# Mutating a minibinder against a BFD-like (2Fe-2S) protein

The target was a BFD-like (2Fe-2S) protein from Methanomethylovorans.

Target sequence: MSKTSLFSSEKKDNDRTIIPLKIGSCNKGEKIFFTENVLCPLCNKTGQHVKSITVKHLIKQELMDRLGVEDYFLCMNPGCDAAYYSATGTVFEKSDITVPLWFKDDAEPKYACYCSEITEEQVIRAMIEQGMTDMATIKKLYDPGAKCQCHLKNPTGKCCTEVFTKAIDKGIILETTKKM

Starting binder: MSLRMMIKILMHVYALKKKRLRRVKRLLKKAEGEDAEQNREEIKEIKELIRETRREIRILMRELRREEQ

The predicted pose of the binder on its target:
Amino acid sequence: MSKTSLFSSEKKDNDRTIIPLKIGSCNKGEKIFFTENVLCPLCNKTGQHVKSITVKHLIKQELMDRLGVEDYFLCMNPGCDAAYYSATGTVFEKSDITVPLWFKDDAEPKYACYCSEITEEQVIRAMIEQGMTDMATIKKLYDPGAKCQCHLKNPTGKCCTEVFTKAIDKGIILETTKKM
Amino acid sequence: MSLRMMIKILMHVYALKKKRLRRVKRLLKKAEGEDAEQNREEIKEIKELIRETRREIRILMRELRREEQ
Repeated sequence: MSKTSLFSSEKKDNDRTIIPLKIGSCNKGEKIFFTENVLCPLCNKTGQHVKSITVKHLIKQELMDRLGVEDYFLCMNPGCDAAYYSATGTVFEKSDITVPLWFKDDAEPKYACYCSEITEEQVIRAMIEQGMTDMATIKKLYDPGAKCQCHLKNPTGKCCTEVFTKAIDKGIILETTKKM
Repeated sequence: MSLRMMIKILMHVYALKKKRLRRVKRLLKKAEGEDAEQNREEIKEIKELIRETRREIRILMRELRREEQ
């Protein structure tokens, strides 16, 4: 029984892009900004754009009727309860998401790779205990047949390389410090 | 941890990222479809990580020069 959809399902092919043609006059009465500057309604910080297909894969099944075809944004603020939100006012909070968001303060576990469910701790351990410094090698250790689906499984819809590599860096730093 | 040791560790990390970049570029040459797109995204992210590491090294090297003055 959701009433949050203000722009009810419009036809996806011609209506989503009514404005992007840069004709200057599209959607003149609303001035809807589908930009990287859309602010989180809970903490007022800039969010990161995420495709609706990613949001669809990660929100709880019972909330699907609240999912529109509009653009979504991810609140990256570690202390904020918001996860995904839309410019039209739909908000999904952390508890509405089926996985922990690694960048939130309360995430447990902290995933480095969502496709293979590899945690930051596992990456650090692979580096410290087995000297592994290569993402592909570590992924083979924990999930030898894995196929990457980061656009669907990663909360940002992006490749996990940054988060994974920073976990390896932490392991290298820790291992090097112990050798002193 | 001394600034010299931190710089040494970051130089090692930098070299590993450069090595990883070369490996993923080789994989891209063999890849098709979604695998190729994934490799292109990985290359983009590794390049940014290399820039970040280089910037950190430069910051620490400037700080080290100040301490030795």

None of these binders was made or tested, and every structure and outcome was computed.

1. E to Q at position 42 was predicted to bind far more loosely than the template, meaning the best design so far, here the starting binder. On the binder's second helix, E42 had rested against target M135 and T161, but with glutamine no reliable binding arrangement emerged. The two side chains are similar in size, which suggests that the carboxylate mattered.

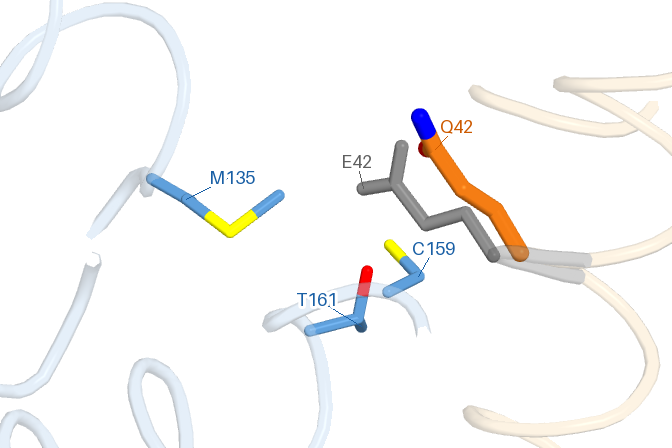
E to Q at position 42 beside target M135, C159 and T161, with the old side chain gray, the new one orange and target residues blue. In every panel, a dashed line is a polar contact in that particular model; the text follows the consensus of the predictions, so the two can differ.

2. R to A at position 20 and E to R at position 41, placed together in the template, sharply weakened predicted binding. R20, on the binder's first helix, had grazed target D134 and M135, while E41, on the second, had grazed target C159. The mutant had no dependable placement, which such light contacts did not explain, and neither mutation could be blamed alone.

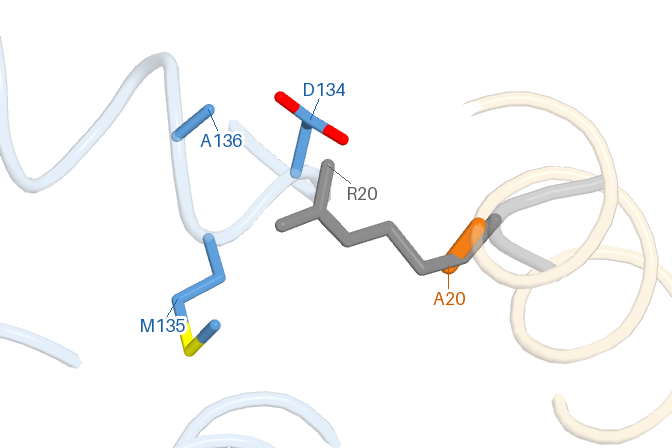
R to A at position 20, overlaid on the earlier pose, with target D134, M135 and A136.

3. Compared with the template, L to A at position 16 plus K to I at position 17 was computed to be far worse. On the first helix, L16 had leaned on target T133, and K17 had touched target T165 and formed a salt bridge with target D169. Losing the nonpolar bulk, the charge pair or both may explain why the binder's position became uncertain.

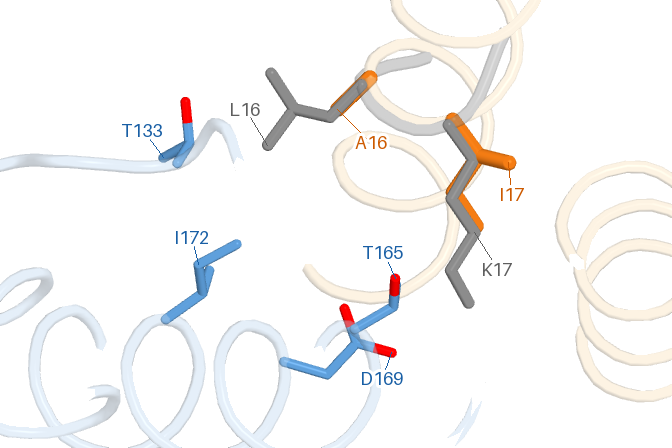
L to A at position 16 and K to I at position 17, overlaid on the earlier pose, with target T133, T165, D169 and I172.

4. E to R at position 34 with E to D at position 42 was expected to bind much more loosely. On the second helix, E34 had only brushed target K147, while E42 had lain against target M135 and T161. No convincing complex remained. Aspartate keeps the charge but shortens the reach, a plausible cost, although the new arginine could also have been responsible.

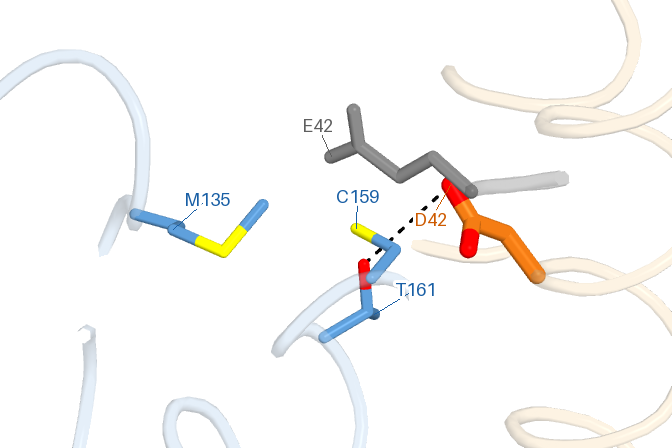
E to D at position 42, with target M135, C159 and T161.

5. H to R at position 12 and Q to M at position 38, added to the template, strengthened predicted binding. On the first helix, H12 had only skimmed target I172, whereas R12 settled against it and formed a salt bridge with target E175. On the second, Q38 had touched target C148, and the less polar M38 reached target C150 and C159 as well. Either gain might have outweighed the contacts lost between binder E42 and target M135, and between binder L49 and target T161. Both mutations entered the template.

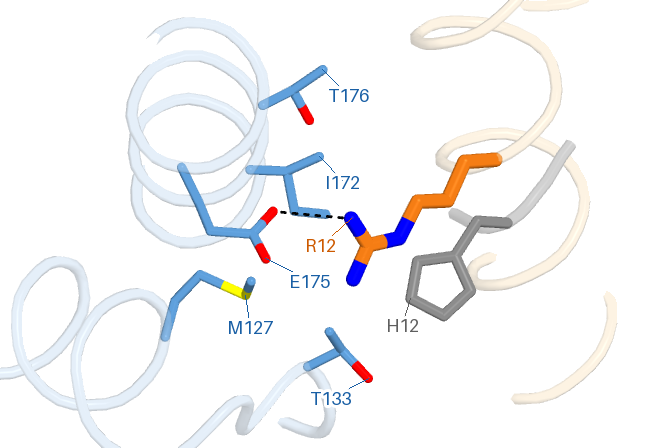
H to R at position 12, with target M127, T133, I172, E175 and T176.

6. Against this new template, E to R at position 41 was predicted to be far worse. Binder E41 had rested on target C159, and with arginine the binder could not be placed with confidence. This particular arrangement apparently could not accommodate the longer, oppositely charged side chain.

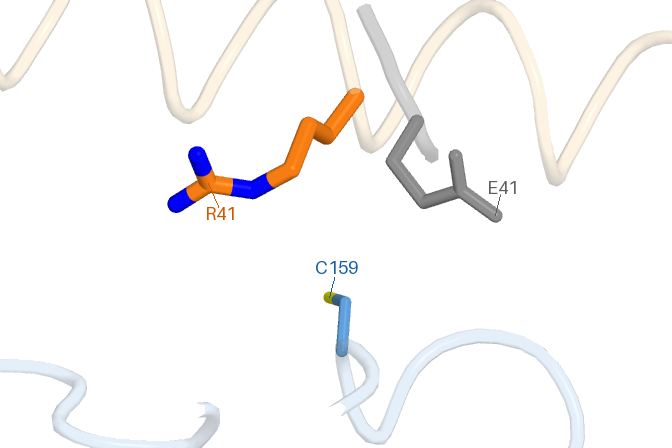
E to R at position 41, with target C159.

7. I to K at position 46 gave much looser modelled binding. I46, on the second helix, had made only glancing contact with target T161, yet lysine left no reliable complex. Burying a charge is costly, so lysine may have disturbed a sheltered spot at the interface or between the binder's helices.

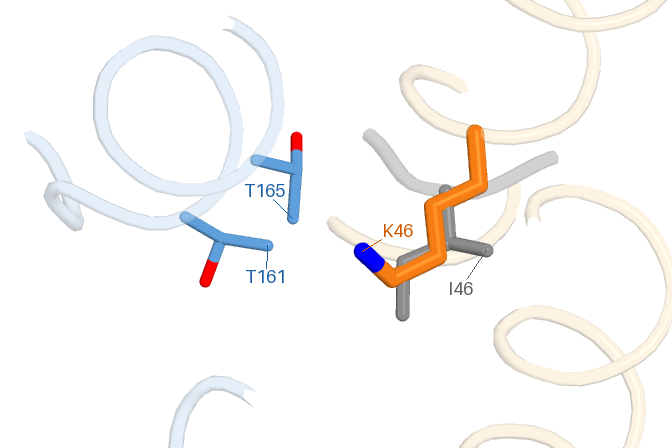
I to K at position 46, with target T161 and T165.

8. R to G at position 20, introduced into the template, improved predicted binding. Binder R20 had lain against target M135 and hydrogen-bonded to target T165, whereas G20 bonded to target T133 through its backbone. Removing the long side chain may have let the binder settle differently. As it shifted, its K8 and I9 met target M180, its R12 moved from target I172 to T176, and its V13 and L16 left target D169 and T133, respectively. G20 was carried forward.

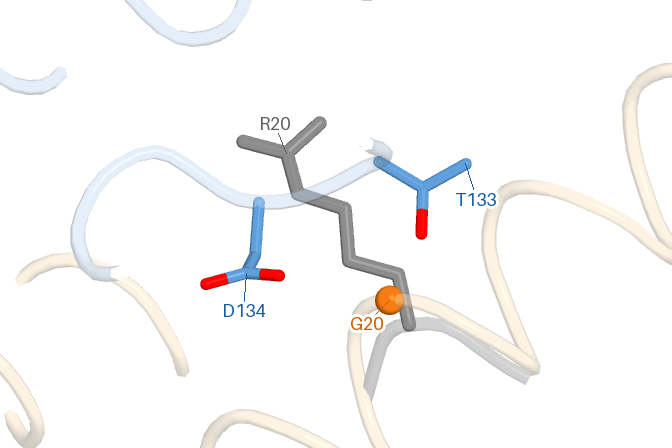
R to G at position 20, with the old binder overlaid on the new pose beside target T133 and D134.

9. Relative to the template, I to E at position 9 was computed to be far worse. On the first helix, I9 had nestled against target T176 and M180. Glutamate left the docking uncertain, probably because a carboxylate is a poor partner for a methionine side chain and a threonine's methyl group.

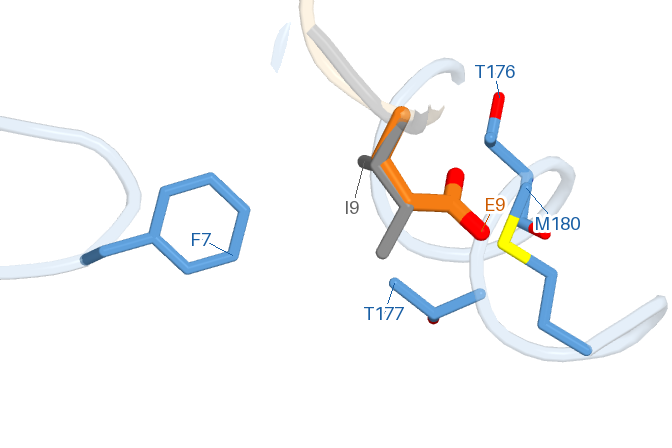
I to E at position 9, overlaid on the earlier pose, with target F7, T176, T177 and M180.

10. E to R at position 41, now tried alongside G20, was predicted to bind about as well as the template. Both side chains rested on target C159. The mutation had been very damaging in design 6, so its cost seemed to depend on binder R20 or the earlier pose. The template kept E41.

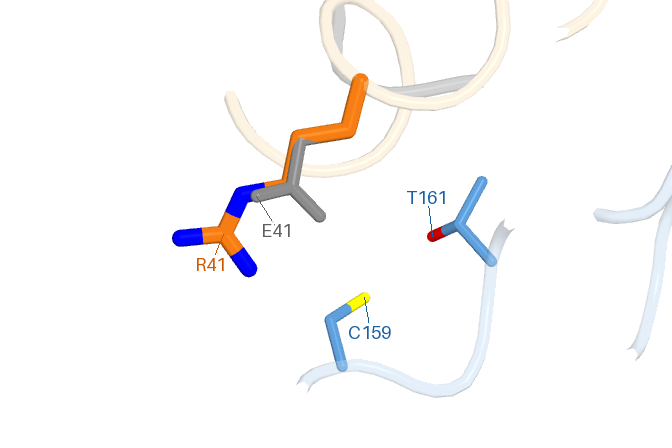
E to R at position 41, with target C159 and T161.

11. R to K at position 12, placed in the template, weakened predicted binding. Lysine kept the contact with target T176 but lost the salt bridge to target E175, and a new contact between binder L49 and target K166 did not compensate. Arginine's longer reach and broader charged group probably suited that bridge better.

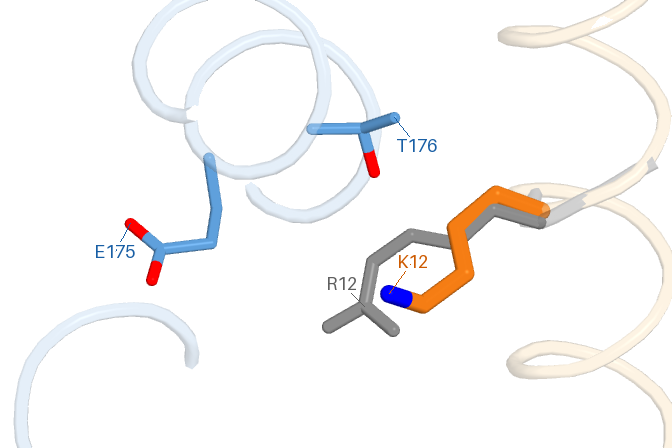
R to K at position 12, with target E175 and T176.

12. Set against the template, L to M at position 27 with E to V at position 42 was predicted to be far worse. L27, on the first helix, had lightly touched target D134, A136 and T137. Binder E42 had sat against target D134 and M135 and, despite the nearby negative charge, hydrogen-bonded to the backbone of target M135 and A136. Valine's side chain cannot make those bonds, which may explain the lack of a credible complex, though its effect was not isolated.

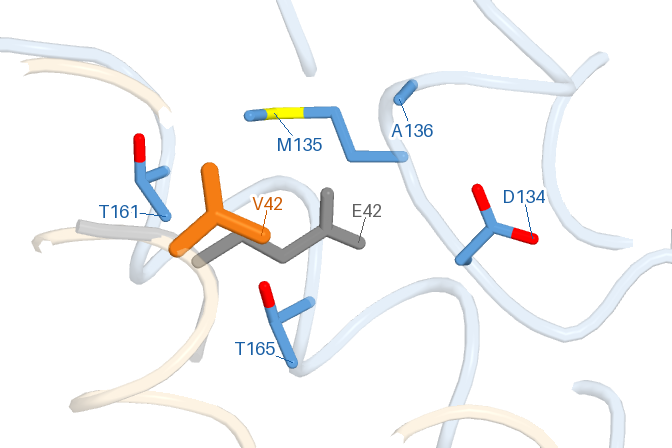
E to V at position 42, overlaid on the earlier pose, with target D134, M135, A136, T161 and T165.

13. M to V at position 38 was expected to bind far more loosely. In the template, M38 lay against target M135 and K139, but valine, presumably too short, held no lasting contact. Binder G20 also lost its bond to target T133, and binder R23 its packing against target D134. New contacts from binder I9 and L49 did not make up the difference.

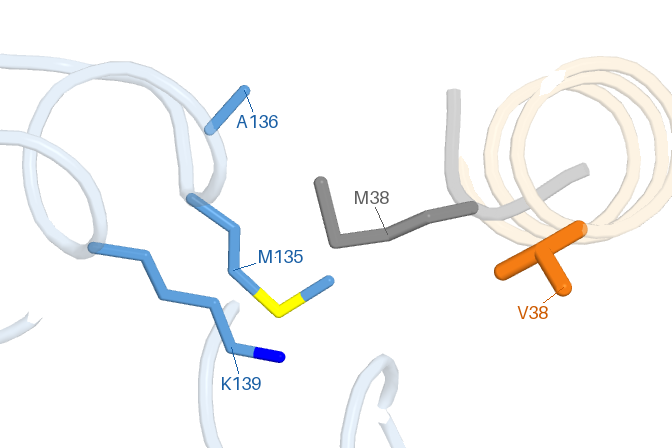
M to V at position 38, with target M135, A136 and K139.

14. M to I at position 38, put into the template, greatly weakened modelled binding. Isoleucine gave up target M135 and K139 and merely brushed target C148. The binder shifted, and its K17 and V24 lost their packing against target D169 and D134, respectively. Together with the valine result, this suggested that methionine's flexible, unbranched reach mattered beyond its being nonpolar.

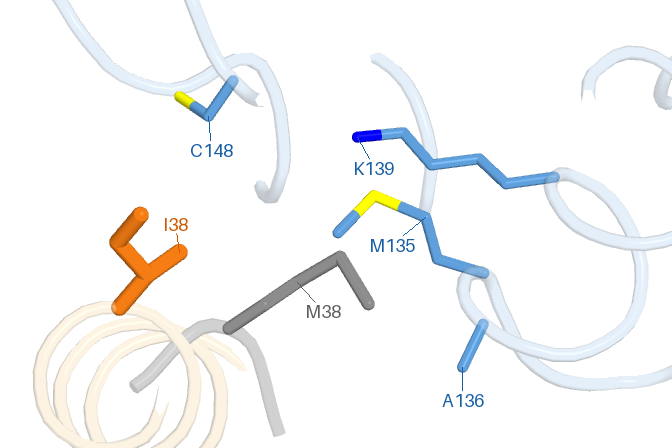
M to I at position 38, with target M135, A136, K139 and C148.

15. Compared with the template, E to D at position 56 was computed to be roughly equivalent. On the second helix, E56 had hydrogen-bonded to target S5 and the backbone of target L6. The shorter aspartate made no persistent contact, so those bonds apparently contributed little. E56 stayed.

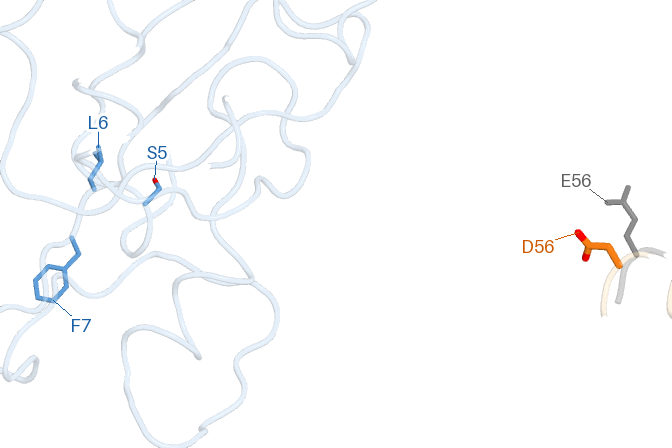
E to D at position 56, with target S5, L6 and F7.

16. E to T at position 45 was predicted to bind more tightly. On the second helix, E45 had pressed against target E162 and T165, bringing negative charges together. Small, neutral threonine rested on target T161 and E162, plausibly relieving that repulsion. The binder shifted, and its I9, L16 and E42 gained contacts with target I173, T133 and T161, respectively. T45 joined the template.

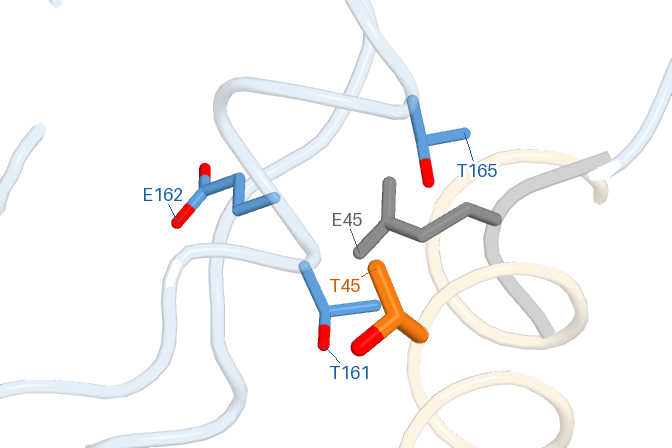
E to T at position 45, with target T161, E162 and T165.

17. I to M at position 50, placed in the template, left predicted binding about where it was. Neither side chain at this second-helix position touched the target consistently, which probably explained the tolerance, although the binder moved and its L16 left target T133. I50 was retained.

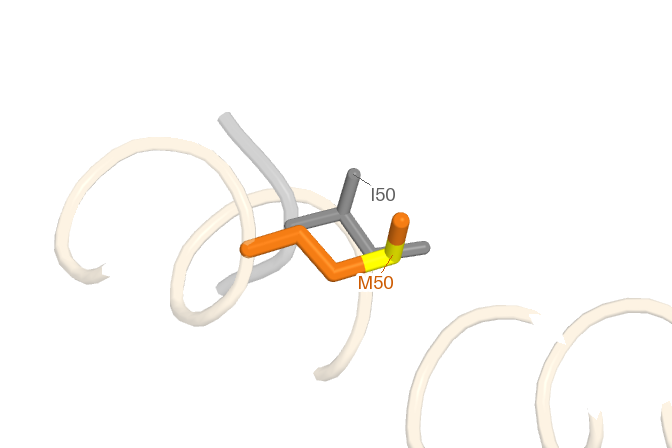
I to M at position 50, with no target residue close enough to be drawn.

The best overall was design 16, predicted to bind far better than the starting binder. It carried H to R at position 12, R to G at position 20, Q to M at position 38 and E to T at position 45.

Final binder: MSLRMMIKILMRVYALKKKGLRRVKRLLKKAEGEDAEMNREEIKTIKELIRETRREIRILMRELRREEQ

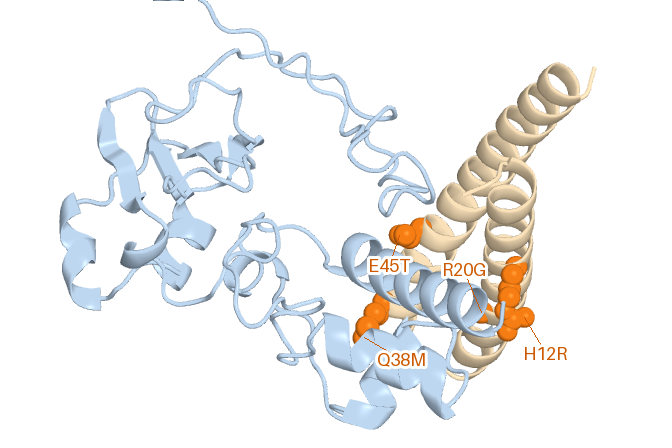
The final complex, with the target pale blue, the binder pale orange and the side chains that differ from the start as orange spheres.

On the binder's first helix, the predictions favored a nonpolar face supported by positive charges. Binder M5, I9, V13 and L16 covered a surface formed by target M180, T176, I173, I172 and T133. Binder R12, K17 and R23 paired with target E175, D169 and D134, respectively, though of these only position 12 was mutated alone. Arginine did better than lysine there, and glycine did better than arginine at position 20.

On the second helix, the predictions favored a long, flexible methionine at 38 against target M135 and K139, a glutamate at 42 to hydrogen-bond with the backbone of target M135 and A136, and a small, neutral threonine at 45 beside target E162. They disfavored an acid at binder position 9 or 45, lysine at 46, valine or isoleucine at 38, and every design that replaced E42. Arginine at 41 was tolerated only with G20 in place, and even then brought no predicted gain.